Client: The site on this ChrR-like cupin domain-containing protein features a loop lysine, which the heavy chain of my antibody Fv meets with both acidic and hydrophobic side chains.

Target: MIPYKRYGEKTNDLSWLPISKDNDCKYEVYLIKFDPGSSSNFHRHNGNEEFYVIDGELIDDDGKIFKTGDYVKFGKGSEHSSYSKIGCKLLVILYGGTNEILE

Starting Fv: VH: QVQLVQSGAEVKKPGSSVKVSCKASGYNFTNSMISWVRQAPGQGLEWMGRIVILTGSTNYAQKFQGRVTITADKSTSTAYMELSSLRSEDTAVYYCARDSLDYSDPDDGVYWGQGTTVTVSS VL: QSVLTQPPSASGTPGQRVTISCSGSSSKIGLHGVNWYQQLPGTAPKLLIYDNNKRARGVPDRFSGSKSGTSASLAISGLQSEDEADYYCAALYVSRNVEVFGGGIKLTVL

In silico complex, binder last:
């Protein structure tokens, strides 16, 4: 896995592994690892985002908690950021457009 | 039981630096986070930053970015906060506070050190 | 400038129930994991409530926490003279990964 960029800057607490991407079909699949105490940037979904929580826990900025084994879907136009106190790993599927960094 | 013991009071001149220590005991130090919070006389609590002990990853409040450095030594179970370029408005009590990342830890929640008074005067 | 707003003071009489509020200035703050701290004069803060509504070890059940939307509350029932203190809320600002404190509220027991 390689360092993920947060707000355009390399991080030492987020890493990801690109698995599959097709620009013509507008989908992307990747793994992302949140180290303990890490967060994602605030972003908008320009398409659909789905993810499976492989291990750990992830909290959304609206207070929802996603735990190991959960499958989660965010639709086009939703905006959020995420935090993982204990760390987590997600399998992420984006389709119909990619995420847009807002802050 | 969770215990955080901080270094003693310090008197500093403007422009100097201070390094406060926070020695932890009674829990799994490596699987935890340490935050630093200060309180100027008669004022509220002000969060300065945090370190995740296992990874060494830090986050700082924007106000202190560039002046604060938070570190930890796993072998001595001690966290440190260093604040540089001190000014009179940095006069405060500085606290360390610990949060556990260990699900099995019966001491959930945040536990505080006793505080370290830092006085900056010319 | 705190992104968590608390009234500067509150008061109550012994035996009453008092509620202390804490409001986020934006839905982006992510009021998950709201903590409440009590600070007696000249002492370190003490955790009362963590994760919105869980009492810390040794805290009497007359202290309770709740959260609804961007607002959080600490309720103190059976108010006692020793409850006179400053009370702070704190929460994680998720998108910036920083902790924020409310400005604090001085509770006076009359």
């Amino acid at each position: 896995m390689i360092p993920y960029k947060r707000y355009g800057e390399k991080t030492n607490d987020l890493s990801w592994l690109p698995i599959s991407k097709d620009n013509d079909c507008k989908y992307e699949v990747y793994l992302i690892k949140f180290d303990p105490g890490s967060s994602s940037n605030f972003h908008r979904h320009n398409g659909n985002e789905e993810f499976y929580v492989i291990d750990g826990e992830l909290i959304d900025d609206d207070g929802k908690i996603f735990k190991t084994g959960d499958y989660v879907k965010f639709g086009k136009g939703s905006e959020h950021s995420s935090y993982s106190k204990i760390g987590c790993k997600l399998l992420v599927i984006l389709y119909g457009g990619t995420n847009e960094i807002l802050e | 039981q969770v215990q955080l013991v901080q270094s003693g009071a310090e008197v500093k001149k403007p422009g100097s630096s201070v390094k406060v220590s926070c020695k932890a005991s009674g829990y799994n130090f490596t699987n935890s986070m340490i935050s630093w919070v200060r309180q100027a006389p008669g004022q509220g609590l002000e969060w300065m930053g945090r370190i995740v002990i296992l990874t060494g990853s830090t986050n700082y409040a924007q106000k202190f970015q560039g002046r604060v450095t938070i570190t930890a030594d796993k072998s001595t179970s001690t966290a440190y906060m260093e604040l540089s370029s001190l000014r009179s408005e940095d006069t405060a009590v500085y606290y360390c506070a610990r949060d556990s990342l260990d699900y099995s830890d019966p001491d959930d929640g945040v536990y505080w050190g006793q505080g370290t008074t830092v006085t900056v005067s010319s | 400038q705190s992104v968590l707003t608390q009234p500067p003071s509150a008061s109550g009489t012994p035996g009453q129930r008092v509620t202390i509020s804490c409001s986020g200035s934006s839905s982006k703050i992510g009021l998950h994991g709201v903590n409440w701290y009590q600070q007696l004069p000249g002492t370190a803060p003490k955790l009362l409530i963590y994760d919105n509504n869980k009492r810390a070890r040794g805290v009497p059940d007359r202290f309770s926490g709740s959260k609804s939307g961007t607002s959080a509350s600490l309720a103190i029932s059976g108010l006692q003279s020793e409850d006179e203190a400053d009370y702070y809320c704190a929460a994680l600002y998720v998108s910036r990964n920083v902790e924020v404190f409310g400005g604090g509220i001085k509770l006076t027991v009359l």

Consultant: That is Lys85. Target residues take no prefix, H: and L: mark the binder's heavy and light chains, and numbering is sequential along each chain. All structures and binding outcomes here are computed predictions, with no assay behind them.

Client: The first trial combines H:S57T, L:L92P and L:S95W. H:Ser57 grazes Asn12 and Asp13, L:Leu92 rests against Tyr83, and L:Ser95 contacts Phe42 while its backbone hydrogen-bonds to Tyr7 and Ser81. Should I worry about binding?

Consultant: Yes, it is predicted to worsen greatly, with no reliable bound arrangement. Proline may distort the loop, or tryptophan may crowd the interface. The starting Fv remains the baseline, which changes only when a variant beats it.

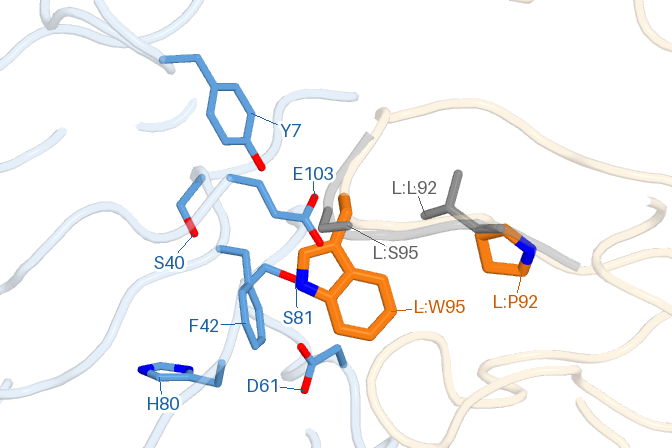
L:S95W and L:L92P are overlaid on the baseline pose near Tyr7, Phe42 and Ser81, with old side chains gray, new ones orange and target residues blue. In every panel, a dashed line is a polar contact in that particular model; the discussion ignores those that don't recur across predictions.

Client: H:Thr55 brushes Asp35, H:Leu101 lies against Lys85, and L:His32 meets Ile59. Is the H:T55S, H:L101M, L:H32F variant a stronger binder than the baseline?

Consultant: No, it is predicted to be far weaker. Its placement is too uncertain for contacts to explain why.

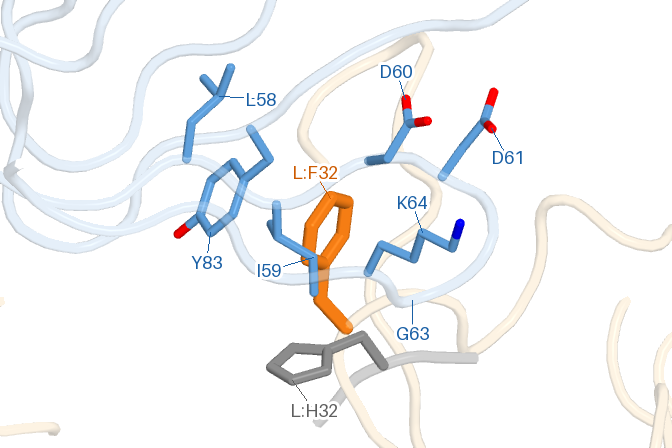
L:H32F is overlaid on the baseline pose near Ile59, Asp61 and Tyr83.

Client: Tell me what L:K28R with L:G30N does to affinity. L:Lys28 leans on Phe42, and L:Gly30 just reaches Asp61.

Consultant: It raises predicted affinity, so both mutations enter the baseline. L:Arg28 lightly contacts Phe42 and Glu103, L:Asn30 grazes Asp61, and L:Tyr93 gains a hydrogen bond to Glu103. The benefit may be indirect, through that bond.

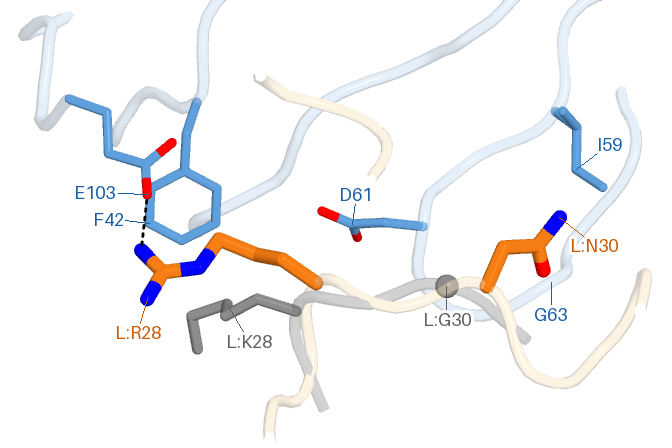
L:K28R and L:G30N appear with Phe42, Asp61 and Glu103.

Client: H:Leu101 contacts Lys85, and L:Arg96 now only brushes Glu103. I'm worried H:L101W with L:R96N might wreck binding. Should I be?

Consultant: Yes, modelled binding falls sharply, and no dependable complex emerges. Tryptophan may fit poorly beside Lys85, and losing a positive charge near Glu103 could contribute.

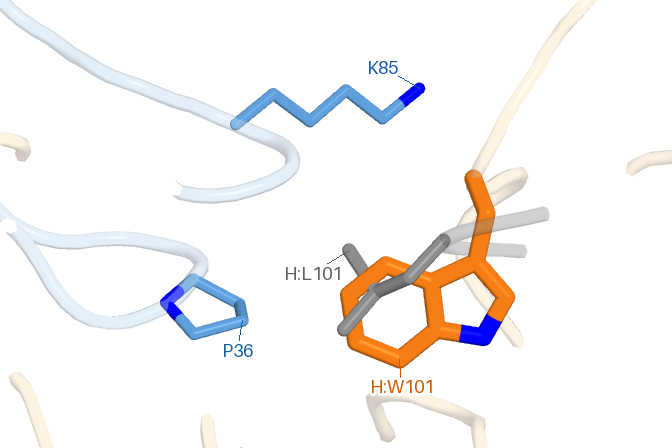
H:L101W is overlaid on the baseline pose beside Pro36 and Lys85.

Client: Do H:L54I, H:D108Y and L:N30G make a stronger binder? Neither H:Leu54 nor H:Asp108 has a consistent target partner, and L:Asn30 grazes Asp61.

Consultant: Yes, this variant is predicted to be stronger and becomes the baseline. H:Tyr108 hydrogen-bonds to Lys85, while H:Ile54 and the restored L:Gly30 make no lasting contact. L:Arg28 gains a salt bridge to Asp61 and a hydrogen bond to the Glu79 backbone. These polar links plausibly help, though no single mutation can take the credit.

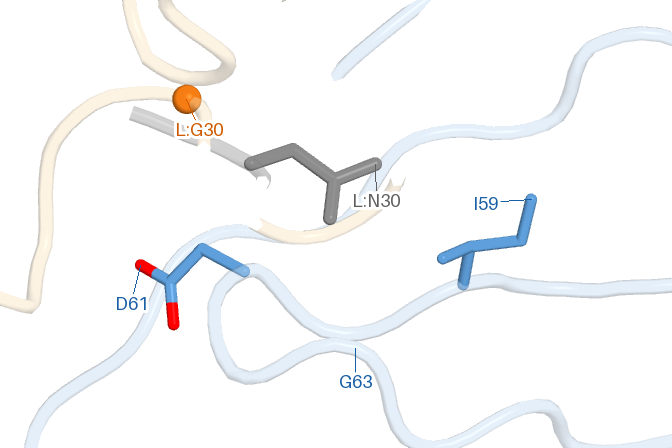
L:N30G appears with Ile59, Asp61 and Gly63.

Client: What do H:S57R and H:L101E do to affinity? H:Ser57 skims Asp13, and H:Leu101 sits against Lys85.

Consultant: They lower predicted affinity severely, leaving the binding mode unresolved. Glutamate beside lysine sounds attractive, but lysine also has a hydrocarbon stem, which leucine may fit particularly well. The arginine could also be responsible.

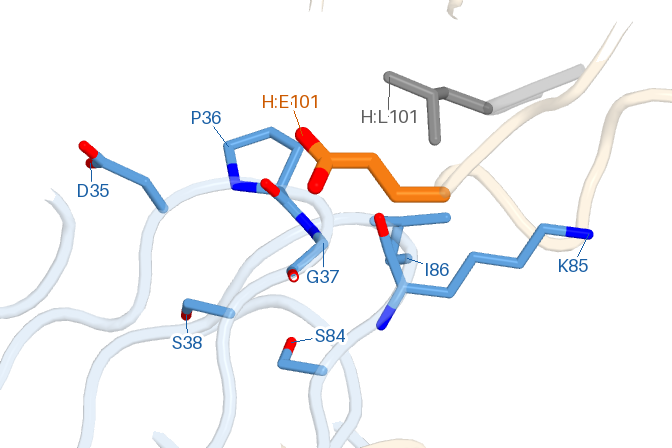
H:L101E is overlaid on the baseline pose near Pro36, Lys85 and Ile86.

Client: Next come L:S27N, L:L92Q and L:S95L. L:Ser27 brushes Asp61, L:Leu92 meets Tyr83, and L:Ser95 contacts Phe42 and hydrogen-bonds to Glu103. Should I fear for binding?

Consultant: Yes, a large loss is predicted. L:Asn27 has no stable partner, L:Gln92 keeps Tyr83 and adds a hydrogen bond to it, and L:Leu95 contacts Tyr7 instead. L:Arg28 trades Asp61 and Glu79 for Glu103. The rearrangement apparently costs more than the new contacts repay.

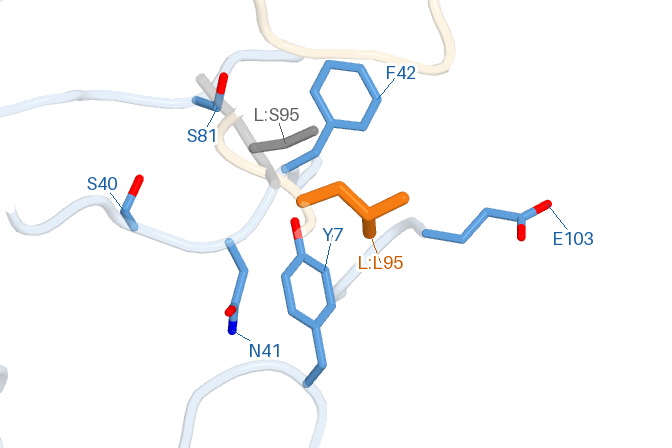
L:S95L appears with Tyr7, Phe42 and Glu103.

Client: H:Ser57 skims Asp13, while L:Arg28 engages Phe42, Asp61 and the Glu79 backbone. Is H:S57N with L:R28S stronger than the baseline?

Consultant: No, weaker in the predictions. H:Asn57 hydrogen-bonds to Asp35, but L:Ser28 holds none of arginine's partners, probably because it is short and uncharged.

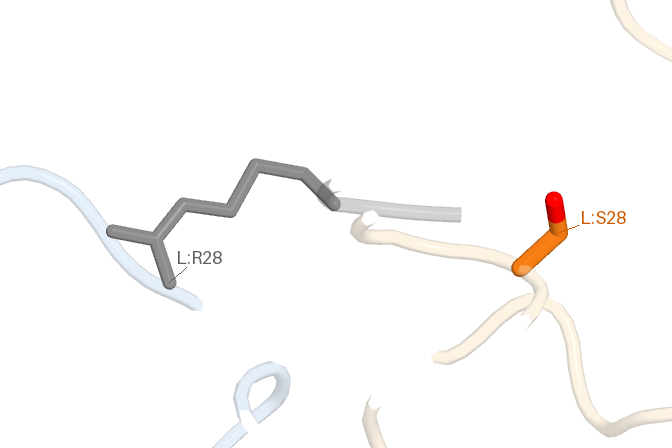
L:R28S is shown with the baseline binder overlaid on the new pose.

Client: Tell me how H:S100E and L:R96A affect affinity. H:Ser100 lightly touches Lys85, as L:Arg96 does Glu103.

Consultant: Computed affinity drops steeply. H:Glu100 hydrogen-bonds to Lys85 through its backbone, and L:Ala96 loses touch. H:Leu101 leaves Lys85, H:Tyr103 leaves Ile86, and L:Arg28 loses its Asp61 salt bridge, suggesting a disturbed fit across both chains.

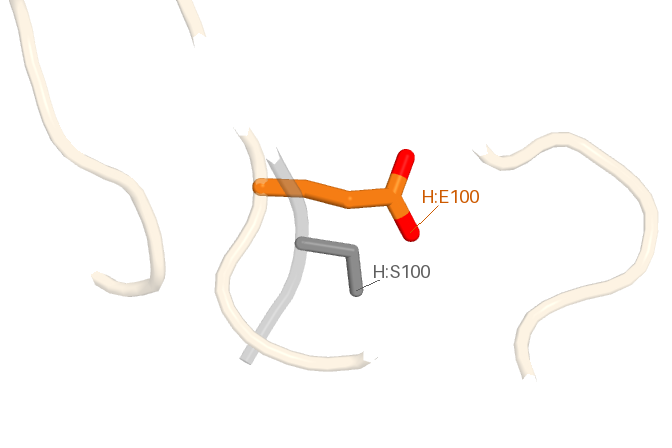
H:S100E is shown with no target residue close enough to draw.

Client: Could H:V52M, H:L101I and L:N97Y wreck binding? H:Val52 rests on Pro36 and H:Leu101 on Lys85, while L:Asn97 contacts Ser39 and hydrogen-bonds to the Gly37 backbone.

Consultant: Yes, binding is expected to be far worse, with no trustworthy placement to inspect. Tyrosine may be unable to reproduce asparagine's close backbone bond, though either heavy-chain mutation could share the blame.

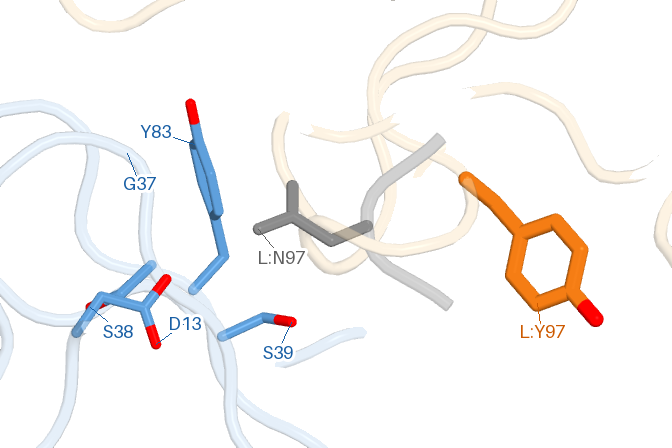
L:N97Y is overlaid on the baseline pose near Gly37, Ser39 and Tyr83.

Client: Is the H:D99E, L:V34I, L:Y93D variant stronger? H:Asp99 forms a salt bridge with Lys85, L:Val34 has no regular target contact, and L:Tyr93 grazes Glu103.

Consultant: No, it is modelled as much weaker. H:Glu99 keeps the bridge and lies against Lys85, while L:Ile34 and L:Asp93 lack partners. L:Ser95 loses Phe42, and L:Arg28 loses Glu79. An aspartate near Glu103 may be repelled, unsettling the light-chain loops.

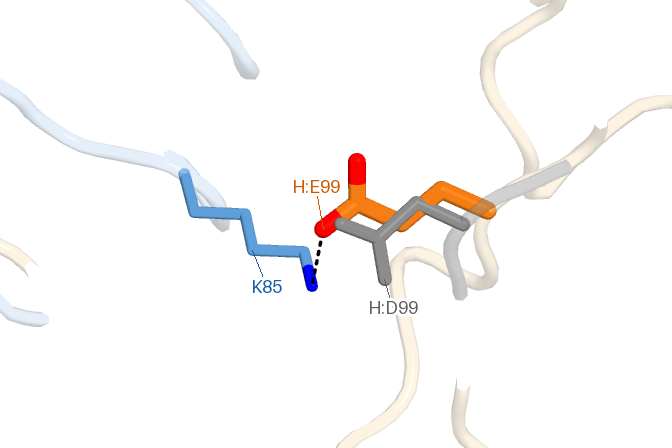
H:D99E appears beside Lys85.

Client: What happens to affinity with H:T55Y, H:S57R and H:D99Q? H:Thr55 lies against Asp35, H:Ser57 skims Asp13, and H:Asp99 pairs with the charge on Lys85.

Consultant: Predicted affinity falls a long way, and the bound geometry is uncertain. Neutral glutamine cannot form that salt bridge, a plausible cause, and two bulky residues may also crowd CDR-H2.

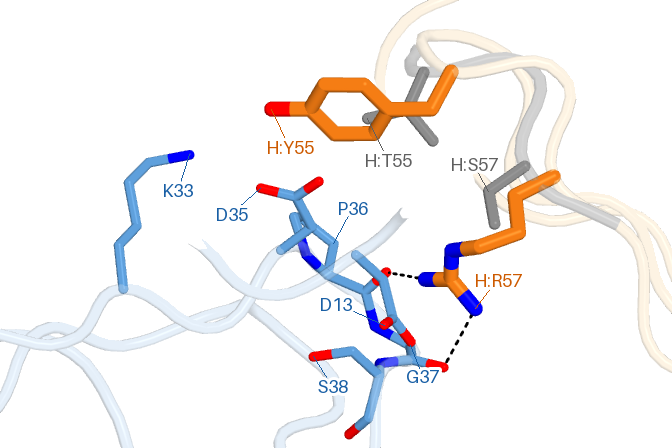
H:S57R and H:T55Y appear with Asp13, Asp35 and Pro36.

Client: Should I worry about H:M33F, L:H32I and L:V34I? H:Met33 contacts Lys85, L:His32 meets Ile59, and L:Val34 has no consistent partner.

Consultant: No, they are predicted to enhance binding, and all three join the baseline. H:Phe33 covers Gly37 as well as Lys85, and L:Ile32 nestles against Ile59, Asp61 and Tyr83, while L:Ile34 remains unengaged. L:Arg28 loses its bonds to Asp61 and Glu79, so the broader nonpolar packing seems to outweigh them.

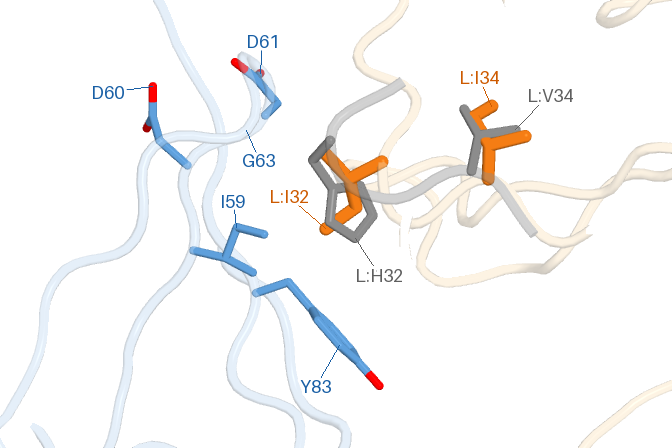
L:H32I and L:V34I appear with Ile59, Asp61 and Tyr83.

Client: Do H:G56D, H:D99E and L:I29V give a stronger binder? H:Asp99 bridges to Lys85, and neither H:Gly56 nor L:Ile29 regularly touches the target.

Consultant: No, predicted binding is about equivalent, so the baseline stands. H:Glu99 again keeps the bridge and rests on Lys85, and the other two still lack partners. Either acid seems acceptable here, which points to L:Y93D as the likelier problem in the earlier H:D99E trial.

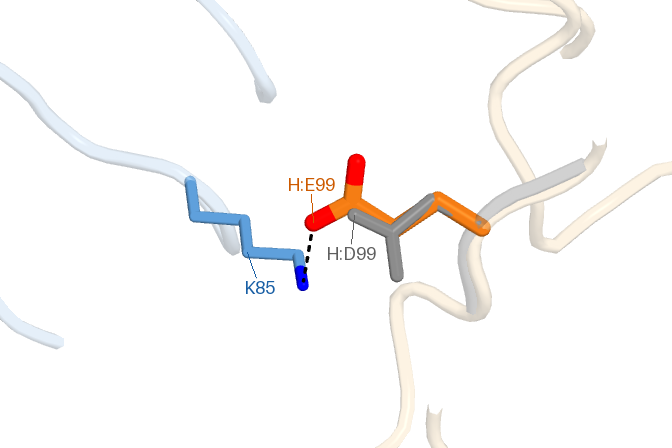
H:D99E is shown next to Lys85.

Client: Tell me what L:L92W and L:N97D do to affinity. L:Leu92 leans on Tyr83, and L:Asn97 touches Ser39 and bonds to the Gly37 backbone.

Consultant: They greatly lower computed affinity. L:Trp92 keeps Tyr83 and hydrogen-bonds to Ser39, but L:Asp97 merely brushes Ser39. The Gly37 bond disappears, perhaps because aspartate lacks asparagine's donor group. H:Val52 also loses Pro36, L:Ile32 loses Ile59, and H:Tyr103 loses its bond to Glu57, suggesting the binder has shifted.

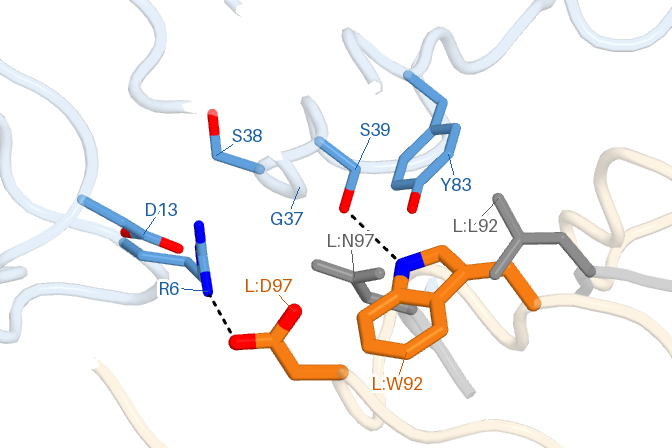
L:N97D and L:L92W appear with Gly37, Ser39 and Tyr83.

Client: Might H:R50Q, H:L101P and H:Y108H damage binding? H:Arg50 hydrogen-bonds to the Gly37 backbone, H:Leu101 contacts Pro36 and Lys85, and H:Tyr108 hydrogen-bonds to Lys85.

Consultant: Yes, binding is predicted to worsen. H:Gln50 and H:His108 lose their partners, probably for lack of reach, and H:Pro101 only grazes Pro36, Lys85 and Ile86. The backbone bond from H:Ser100 to Lys85 goes too.

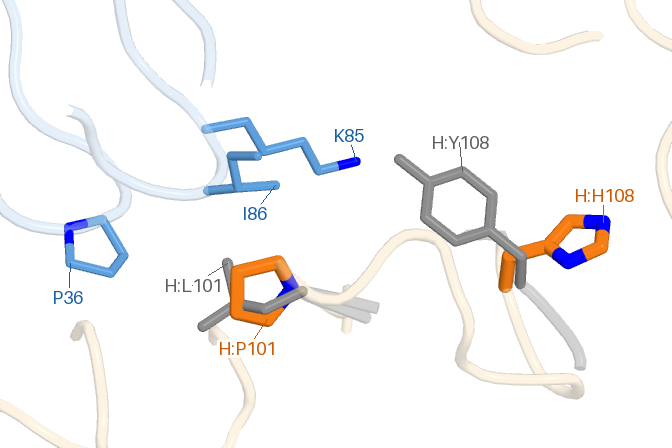
H:L101P and H:Y108H appear with Pro36, Lys85 and Ile86.

Client: Is the H:Y103N, L:R28L, L:G30H variant stronger? H:Tyr103 lies against Ile86 and Glu57, hydrogen-bonding to the latter, while L:Arg28 contacts Phe42 and L:Gly30 skims Asp61.

Consultant: No, it is expected to be weaker. L:His30 contacts Phe42 and hydrogen-bonds to Asp61, but H:Asn103 and L:Leu28 both disengage. Histidine's gains apparently fail to cover those losses.

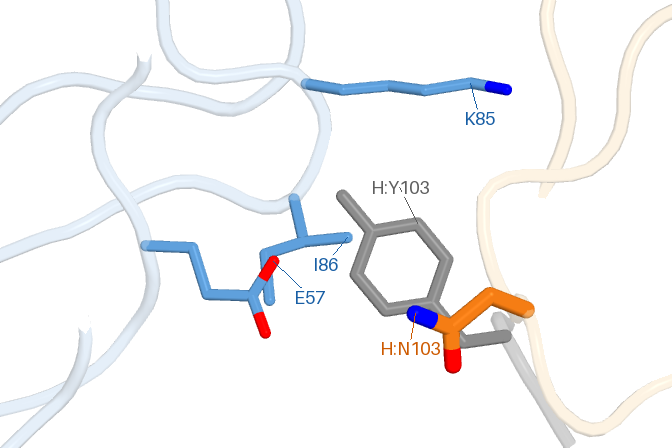
H:Y103N appears with Glu57, Lys85 and Ile86.

Client: Which design ranks highest overall?

Consultant: The current baseline, carrying H:M33F, H:L54I, H:D108Y, L:K28R, L:H32I and L:V34I. It is predicted to bind far better than the starting Fv, with a confidently modelled interface.

Final Fv: VH: QVQLVQSGAEVKKPGSSVKVSCKASGYNFTNSFISWVRQAPGQGLEWMGRIVIITGSTNYAQKFQGRVTITADKSTSTAYMELSSLRSEDTAVYYCARDSLDYSDPDYGVYWGQGTTVTVSS VL: QSVLTQPPSASGTPGQRVTISCSGSSSRIGLIGINWYQQLPGTAPKLLIYDNNKRARGVPDRFSGSKSGTSASLAISGLQSEDEADYYCAALYVSRNVEVFGGGIKLTVL

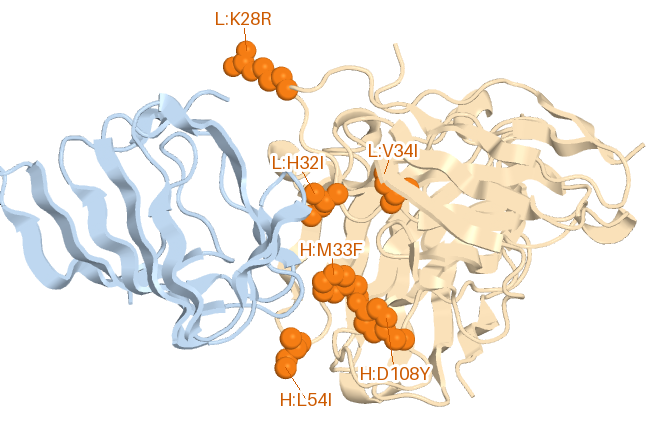
The whole final complex shows the target in pale blue and the binder in pale orange, with side chains that differ from the start as orange spheres.

Client: So what does this target want from a binder?

Consultant: The predictions favor surrounding Lys85 with an acid at H:99, hydrogen bonds from H:Tyr108 and the H:Ser100 backbone, and nonpolar cover from H:Phe33 and H:Leu101. Nearby, H:Val52 meets Pro36, H:Tyr103 spans Glu57 and Ile86, and the donors H:Arg50 and L:Asn97 hold the Gly37 backbone.

On the light chain, they favor medium-sized aliphatic residues, L:Ile32 and L:Leu92, against the strand patch of Ile59 and Tyr83, with L:Val94 beside Ser81 and Ser82. A long, basic L:Arg28 and a small L:Ser95 flank Phe42, and L:Arg96 pairs with Glu103.

They disfavor replacing H:Leu101, L:Leu92 or L:Asn97, enlarging L:Ser95, adding an acid at L:93, and removing the charges at H:99, L:28 or L:96. Every trial combines mutations, so each of these preferences is an inference.